Designing a nanobody against a Dehalococcoidia heme-binding protein

The target is a heme-binding protein from a Dehalococcoidia bacterium, or possibly one domain of it.

Target sequence: MSLTLQEAEKIVDGALAKAAELGIKISAAVLDAGGRLIAFKRMDKATWASVYGSQGKALASVSFGQTSGNLQARAEAPIIRGIAHLEGGHMIPSQGAVPIIRDGSVVGACGVGGGTAQEDEDCANAGLKAIS

The site is largely helical. It includes the target's hydrophobic Phe64, Leu71, Pro78, Ile79, Ile80, Ile83 and Leu86, alongside polar Ser63 and charged Arg74 and Glu87.

Starting nanobody: EVQLQESGGGLVQAGGSLRLSCAASGSGFSKLNFGWYRQAPGKQREVVAVIFWNDRALYVDSVKGRFTISRDNAKNTVYLQMNSLKPEDTAVYYCNVIDVWEDEPDEWGKGTLVTVSS

A model of the two together, with the target as the first chain:
Amino acid sequence: MSLTLQEAEKIVDGALAKAAELGIKISAAVLDAGGRLIAFKRMDKATWASVYGSQGKALASVSFGQTSGNLQARAEAPIIRGIAHLEGGHMIPSQGAVPIIRDGSVVGACGVGGGTAQEDEDCANAGLKAIS
Amino acid sequence: EVQLQESGGGLVQAGGSLRLSCAASGSGFSKLNFGWYRQAPGKQREVVAVIFWNDRALYVDSVKGRFTISRDNAKNTVYLQMNSLKPEDTAVYYCNVIDVWEDEPDEWGKGTLVTVSS
């Protein structure tokens, strides 16, 4: 069952609400199951790098069906580096994205950039709670 | 554990086509990511194409536009369609599961030999 635009927007808004609560400036991205962007928002003054970090971490999360934080311990492994290279550098296996799971299946991912690694992941998780 | 068996190799003239198959036994096929690799004589084994559980595919530049990796979850099989073959594609081709928790695959199948004559 695919994510809708309305659901993706609620996730992004939930992540941004958490960022406001934490006092940080972020970008948040939601990708569909195929790794394509559905919704994205950048807070005023969020770093330029957060635009790419949010999307790249979400791509890593959806591609492997797990948090991008789980991938971070293995980010320098030859296979992970090789796949990131084949993606043209767009996939970022670093903490801050979580898969969106519905009925045991990955239907997308939410990625966040701009805070610390843990803050990014907390914002992504807060986004997922906005549609549960 | 998933067991994999490659097939479909053979001798083909340059410009020709072959389709390789990678048959898997075991459970969980539809959630796994797979890669096709090749090893030419005197060279190290290299990745050729990757397919994710969601059918997203990646290719090394040397085969992009000529090779297509695909999967059929109903048949538990991964394919590599090889078109416009060149002599430099001559190699033993292997498939394997991509597991982020292992540094490199420990076990490889026998592979399937592709020979492209000029």

Numbering runs sequentially along each chain, not by an antibody scheme. All structures and outcomes here are computed, not measured. Each mutant is built from and compared with the incumbent, the best design so far. Substitutions are always in the binder, mostly in its binding loops, CDR1 to CDR3.

1. Q: What does V50A/D103E do to the starting design? A: It scores far below the start, and the model cannot place it reliably. The binder's Val50 in CDR2 only grazes the target's Ile83 and Leu86, while Asp103 in CDR3 forms a salt bridge with target Arg74. Alanine shortens the reach toward a hydrophobic patch, and glutamate keeps the charge but moves it outward. Either could be responsible.

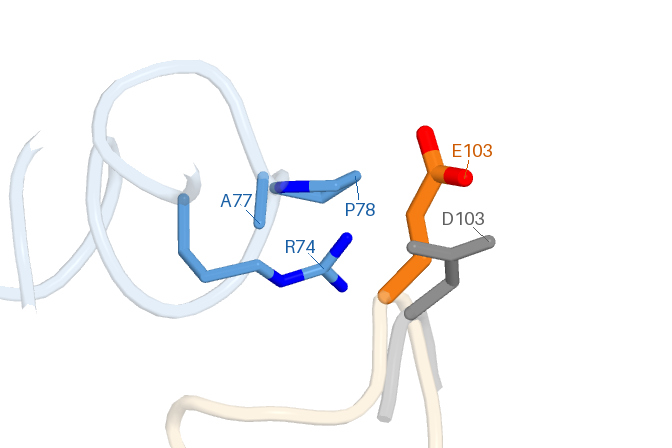
D103E near target Arg74, Ala77 and Pro78, with the old side chain gray, the new one orange and target residues blue. Only one of the repeated predictions is pictured each time, with dashes for its possible hydrogen bonds; only those that persist from model to model count as bonds in the text.

2. Q: How does F52R/N54V/V100E fare? A: It comes out far behind in the prediction, with no dependable binding arrangement. In the incumbent's CDR2, Phe52 rests against the target's Ser63, Phe64 and Ile83, and Asn54 hydrogen-bonds to the backbone of target Ala33. In CDR3, Val100 nestles among the target's Phe64, Leu71 and Ile80. Putting charges into these greasy spots is a likely cost, though no substitution is isolated.

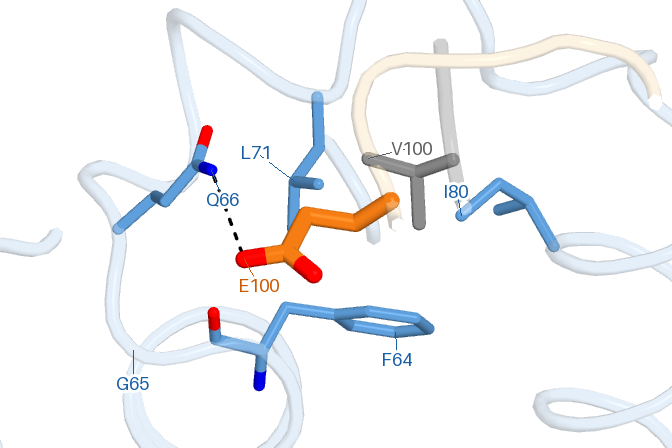
V100E with target Phe64, Gly65, Gln66, Leu71 and Ile80.

3. Q: What about F52H/L58E, both in CDR2? A: This is a much poorer predicted binder, and its position on the target is uncertain. Histidine makes the binder's ring at 52 more polar. Binder Leu58 lies against the target's Leu86 and Glu87, so glutamate there would plausibly both lose hydrophobic contact and meet a like charge.

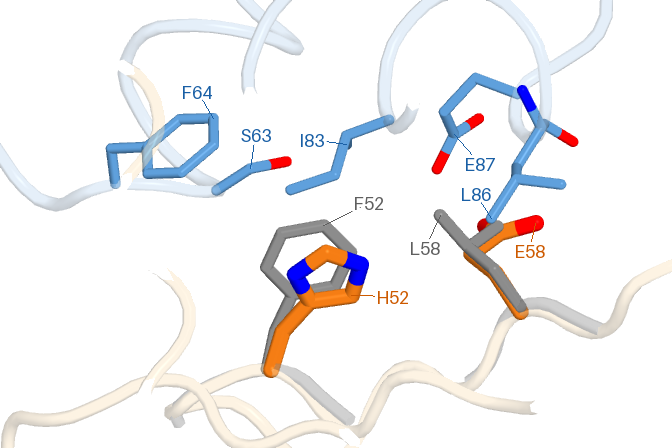
L58E and F52H, laid onto the earlier design's pose, with target Ser63, Phe64, Ile83, Leu86 and Glu87.

4. Q: What follows from F52L/N54L/D103N? A: It scores about level with the incumbent, which stays. Binder Leu52 covers the same target residues as the phenylalanine, Leu54 loses the bond to target Ala33, and Asn103 holds target Arg74 by a hydrogen bond in place of the salt bridge. The pose shifts: binder Asn33 trades its bond to target Ser63 for contact with Phe64 and Ile79, and framework Tyr37 bonds to the backbone of target Pro78. Gains and losses may cancel.

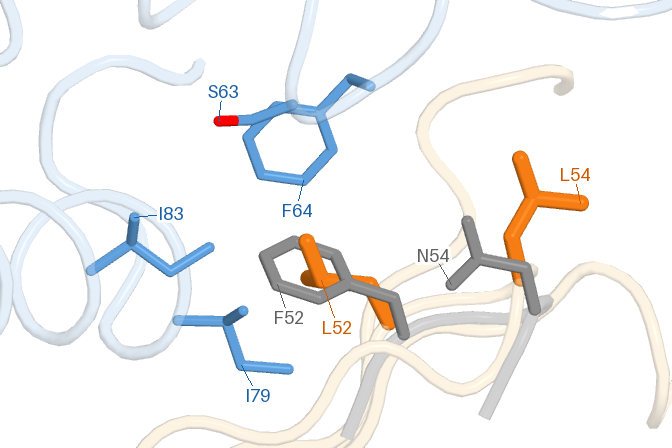
F52L and N54L, with the old binder laid onto the new pose, near target Ser63, Phe64, Ile79 and Ile83.

5. Q: What does E102Y do in CDR3? A: The prediction hardly changes, and the incumbent stays. The binder's Glu102 bonds to target Arg74 through its backbone. Tyrosine only brushes that arginine, and neighboring binder Trp101 loses contact with it. The acidic side chain at 102 therefore seems dispensable.

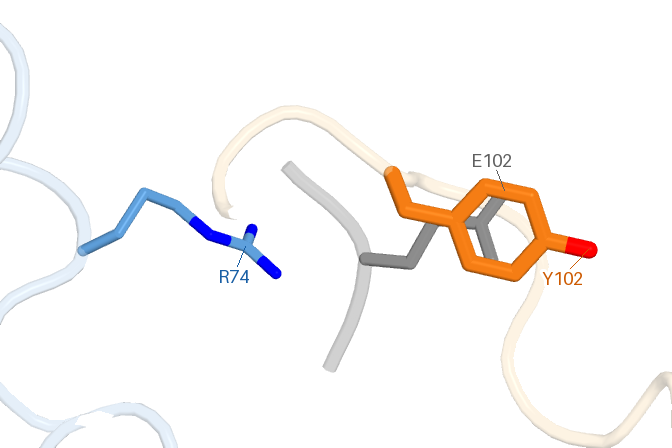
E102Y beside target Arg74.

6. Q: How does N54Y/Y59L compare? A: It falls far behind in the prediction, without a credible docking. In CDR2, Asn54 bonds to the backbone of target Ala33, and Tyr59 only skims target Leu86. Mutant 4 loses that bond with no overall penalty, so the bulk of tyrosine at 54 is one possible explanation, but the pair cannot be separated here.

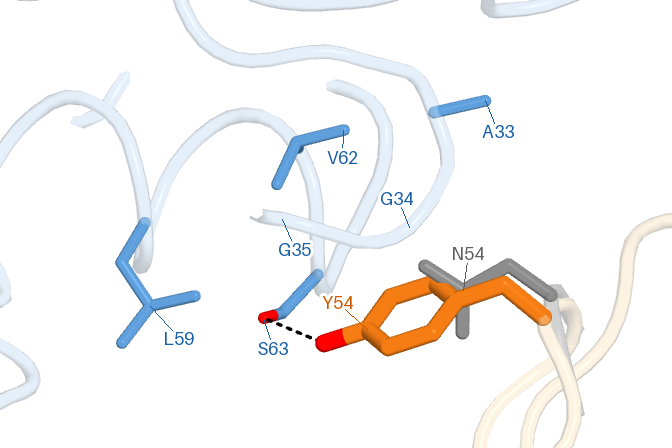
N54Y with target Ala33, Gly34, Gly35, Leu59, Val62 and Ser63.

7. Q: What happens with W101K/E102K in CDR3? A: It comes out ahead in the prediction and becomes the incumbent. The binder's Trp101 lay against the target's Asn70 and Arg74, whereas Lys101 lightly touches Gln66 and Arg74. Lys102 keeps the backbone bond to Arg74, and the binder's Lys31 gains a bond to the backbone of target Gly104. Flexible lysines may suit this polar edge, but the contacts do not clearly explain a gain from positive charges near an arginine.

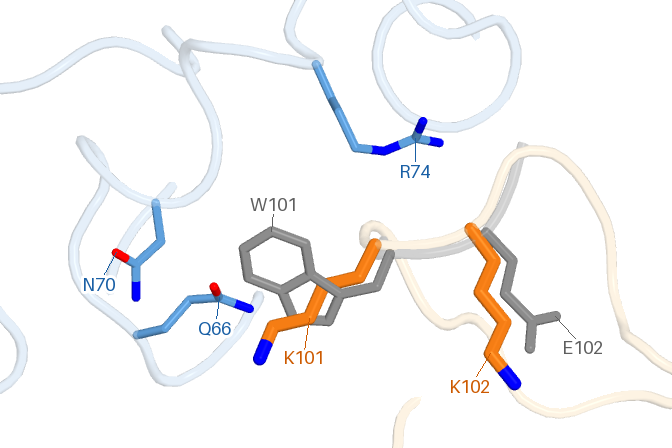
W101K and E102K with target Gln66, Asn70 and Arg74.

8. Q: Where does L58G/Y59H land? A: It scores below the incumbent and is dropped. Binder Gly58 has no side chain to lay against the target's Leu86 and Glu87, while His59 stays as marginal as the tyrosine. The binder's Val50 and Phe52 pick up contacts with those target residues, but its Ile98 loses target Ile79. The missing leucine is the likelier cost.

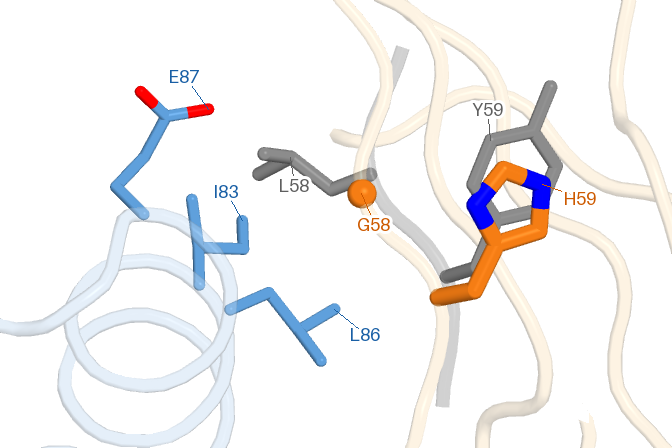
L58G and Y59H with target Ile83, Leu86 and Glu87.

9. Q: What is the effect of K31A/F52L/Y59L? A: It is a better predicted binder, and all three substitutions carry forward. Ala31 in CDR1 gives up the bond to target Gly104, Leu52 keeps the target's Ser63 and Ile83 but leaves Phe64, and Leu59 remains peripheral. Binder Asn33 now meets the target's Phe64 and Ile83, and binder Tyr37 bonds to the backbone of Pro78, while binder Trp53 and Arg56 lose some contacts. The resemblance to mutant 4 suggests that a smaller residue at 52 lets the binder settle differently.

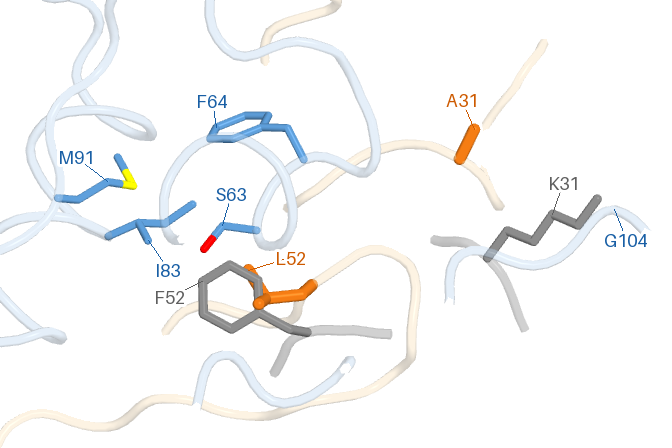
F52L and K31A with target Ser63, Phe64, Ile83, Met91 and Gly104.

10. Q: How does N33D/N54S/D106P fare? A: It scores far below the incumbent, and the model finds no trustworthy placement. The binder's Asn33 bonds to the backbone of target Ser63 amid Phe64, Ile79 and Ile83, a poor setting for a charge. Serine shortens the binder side chain that reaches target Ala33, and proline could distort CDR3 where Asp106 meets target Pro78. Any of these might contribute.

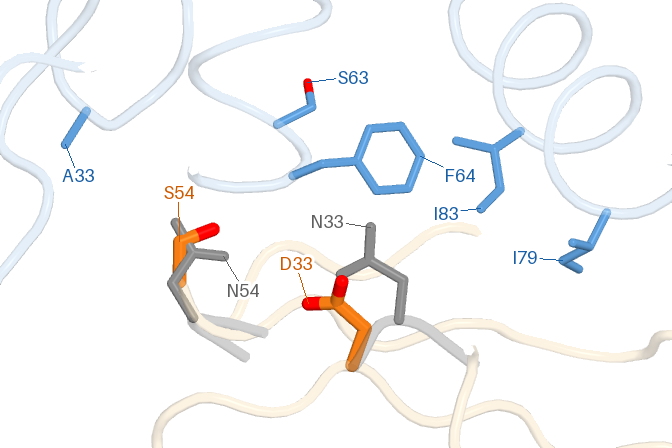
N33D and N54S with target Ala33, Ser63, Phe64, Ile79 and Ile83.

11. Q: What does L52F do alone? A: It comes out far behind in the prediction. The restored ring touches the target's Ser63 and Phe64 instead of Ser63 and Ile83, and the pose shifts. Despite gains elsewhere, binder Asn33 loses the target's Phe64 and Ile83, and binder Tyr37 loses its bond to Pro78. This isolates leucine as the favored residue in this background, probably because it permits those neighboring contacts.

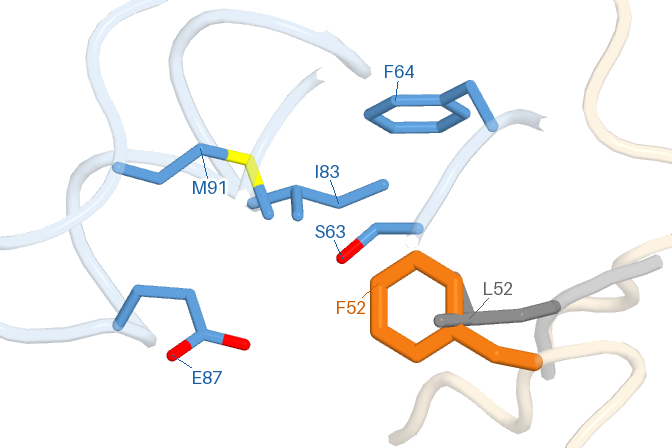
L52F with target Ser63, Phe64, Ile83, Glu87 and Met91.

12. Q: What comes of N33L/N96M/D103Y? A: The result is a much poorer predicted binder. Binder Leu33 retains only target Phe64, losing the bond to Ser63. In CDR3, Met96 touches the target's Pro78 and Ile79 but lacks the asparagine's bond to the Ile79 backbone, and Tyr103 leans on target Arg74 without a salt bridge. Each swaps a polar link for plain contact, and together they apparently cost too much.

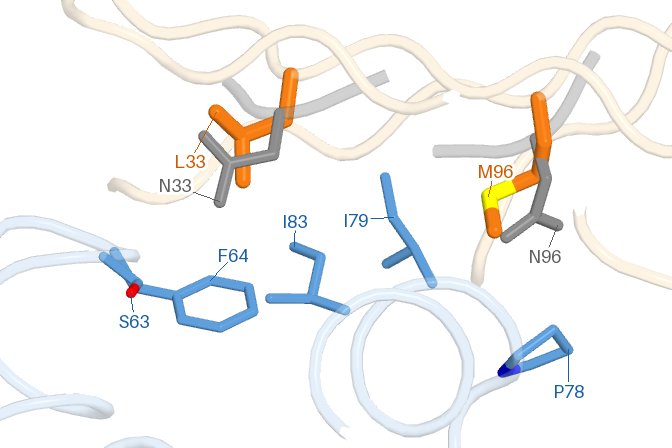
N33L and N96M with target Ser63, Phe64, Pro78, Ile79 and Ile83.

13. Q: How does F34I/L52F compare? A: It scores far below the incumbent. The binder's Phe34 in CDR1 just reaches target Ile79, and isoleucine makes no lasting contact. Phe52 again trades target Ile83 for Phe64, with the same losses at binder Asn33 and Tyr37 as in mutant 11. L52F could account for the drop by itself, so little can be said about F34I.

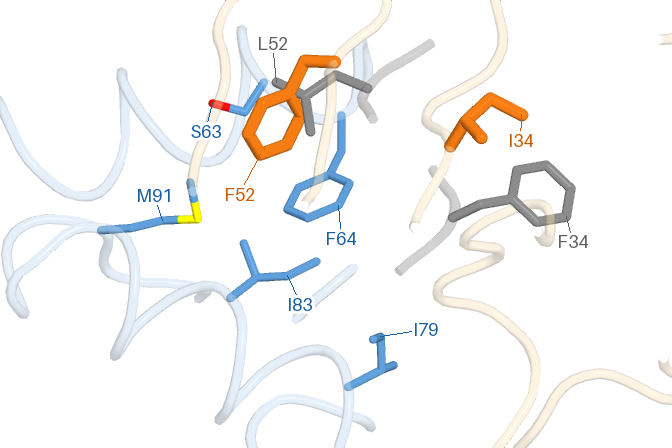
L52F and F34I with target Ser63, Phe64, Ile79, Ile83 and Met91.

14. Q: What about N96V/K102E in CDR3? A: It trails far behind in the prediction, with no settled pose. The binder's Asn96 touches target Pro78 and bonds to the Ile79 backbone, which a valine side chain cannot do. Position 102 bonds to target Arg74 through its backbone with either lysine or glutamate in earlier designs. That points tentatively to N96V, though the charge reversal may also matter.

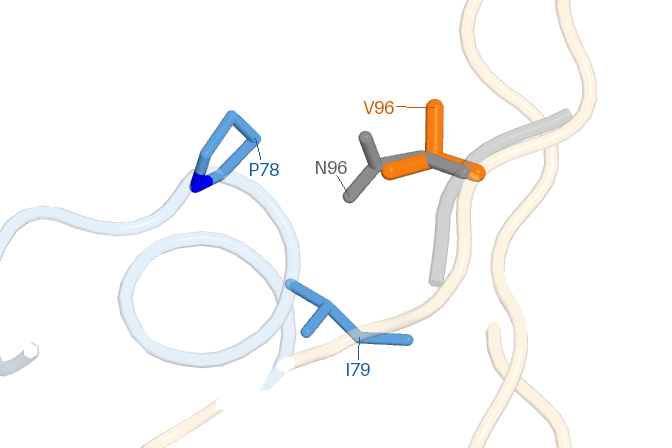
N96V, laid onto the earlier design's pose, with target Pro78 and Ile79.

15. Q: What does D99Q do in CDR3? A: It scores far below the incumbent and cannot be docked with confidence. The binder's Asp99 makes only glancing contact with target Arg74, so the contacts do not explain so large a loss. The aspartate may shape the loop or offset nearby positive charges.

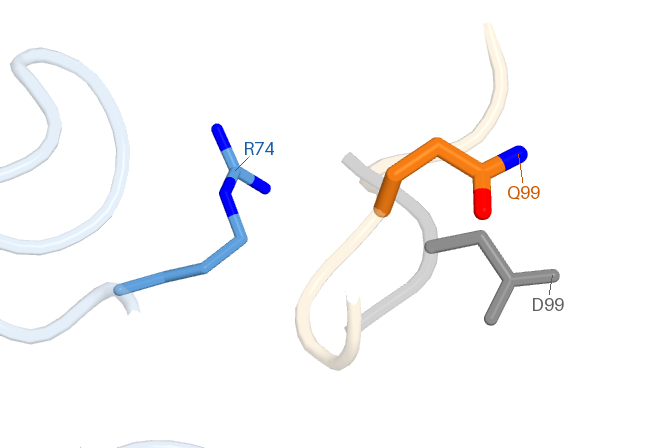
D99Q beside target Arg74.

16. Q: What is the effect of L52N? A: It makes a far poorer predicted binder. Binder Asn52 bonds to the backbone of target Ser63 but gives up the leucine's contact with Ile83. Binder Asn33 moves its bond from target Ser63 to the Phe64 backbone and stops nestling against Phe64 and Ile83. The new hydrogen bond seemingly cannot replace the hydrophobic fit.

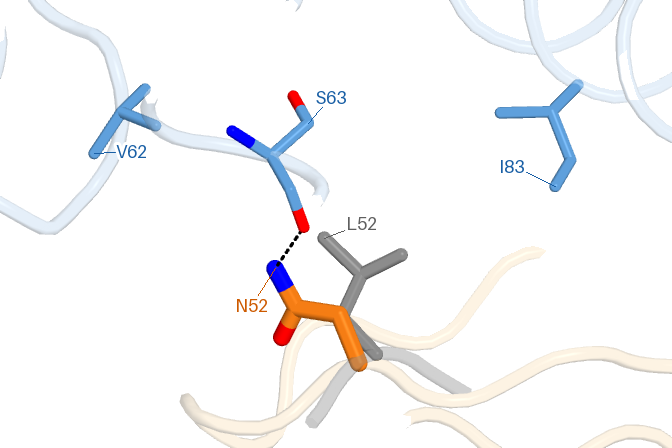
L52N with target Val62, Ser63 and Ile83.

17. Q: How does V50I fare in CDR2? A: It comes out ahead in the prediction and becomes the incumbent. Binder Val50 by now rests against the target's Ile79, Ile83 and Leu86. Isoleucine keeps the last two and trades Ile79 for Gly82, while binder Asn33 lets go of target Ile83 and binder Val47 of Gly82. The extra carbon probably fills the space that glycine leaves on the helix surface.

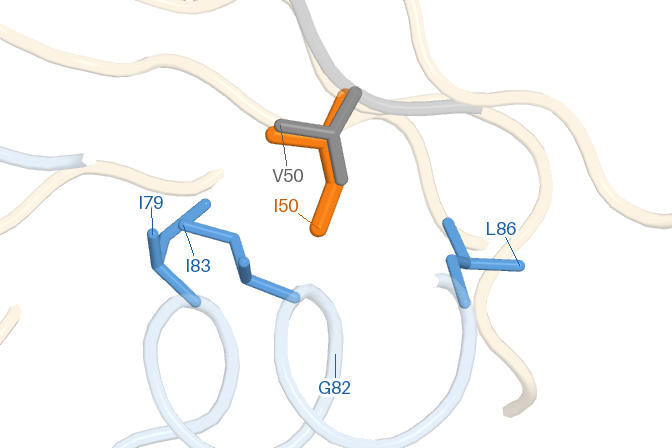
V50I with target Ile79, Gly82, Ile83 and Leu86.

The best design overall carries K31A/V50I/F52L/Y59L/W101K/E102K. It scores far above the start, and its predicted interface is confident.

Final nanobody: EVQLQESGGGLVQAGGSLRLSCAASGSGFSALNFGWYRQAPGKQREVVAIILWNDRALLVDSVKGRFTISRDNAKNTVYLQMNSLKPEDTAVYYCNVIDVKKDEPDEWGKGTLVTVSS

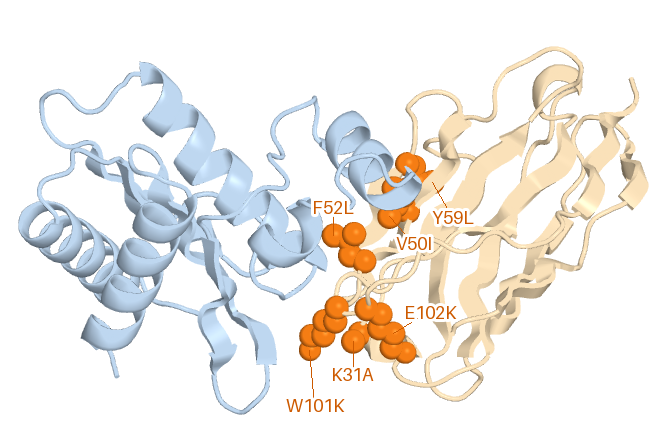
The whole final complex, with the target pale blue, the binder pale orange and side chains that differ from the start as orange spheres.

What does this target want from a binder? The predictions favor aliphatic side chains over its Ile83 and Leu86: binder Ile50, Leu52 and Leu58, with the first two supported by single substitutions. Binder Val100 covers the target's Phe64 and Leu71, and framework Tyr37 and Trp108 meet its Pro78.

Around this core, the favored design reaches the target's backbone with hydrogen bonds from binder Asn33, Tyr37, Trp53 and Asn54, although the last can be lost. It keeps binder Asn96 against the target's Pro78 and Ile79, and forms salt bridges from binder Arg56 to target Glu87 and from binder Asp103 to target Arg74. At binder 101 and 102, the lysines are favored as a pair.

The predictions argue most directly against phenylalanine or asparagine at binder 52 in the later background, and against replacing Asp99 with glutamine. Less directly, because the substitutions come in groups, they disfavor charges at binder 33, 52, 58 and 100, smaller side chains at 50 and 58, and hydrophobic replacements for Asn33 and Asn96.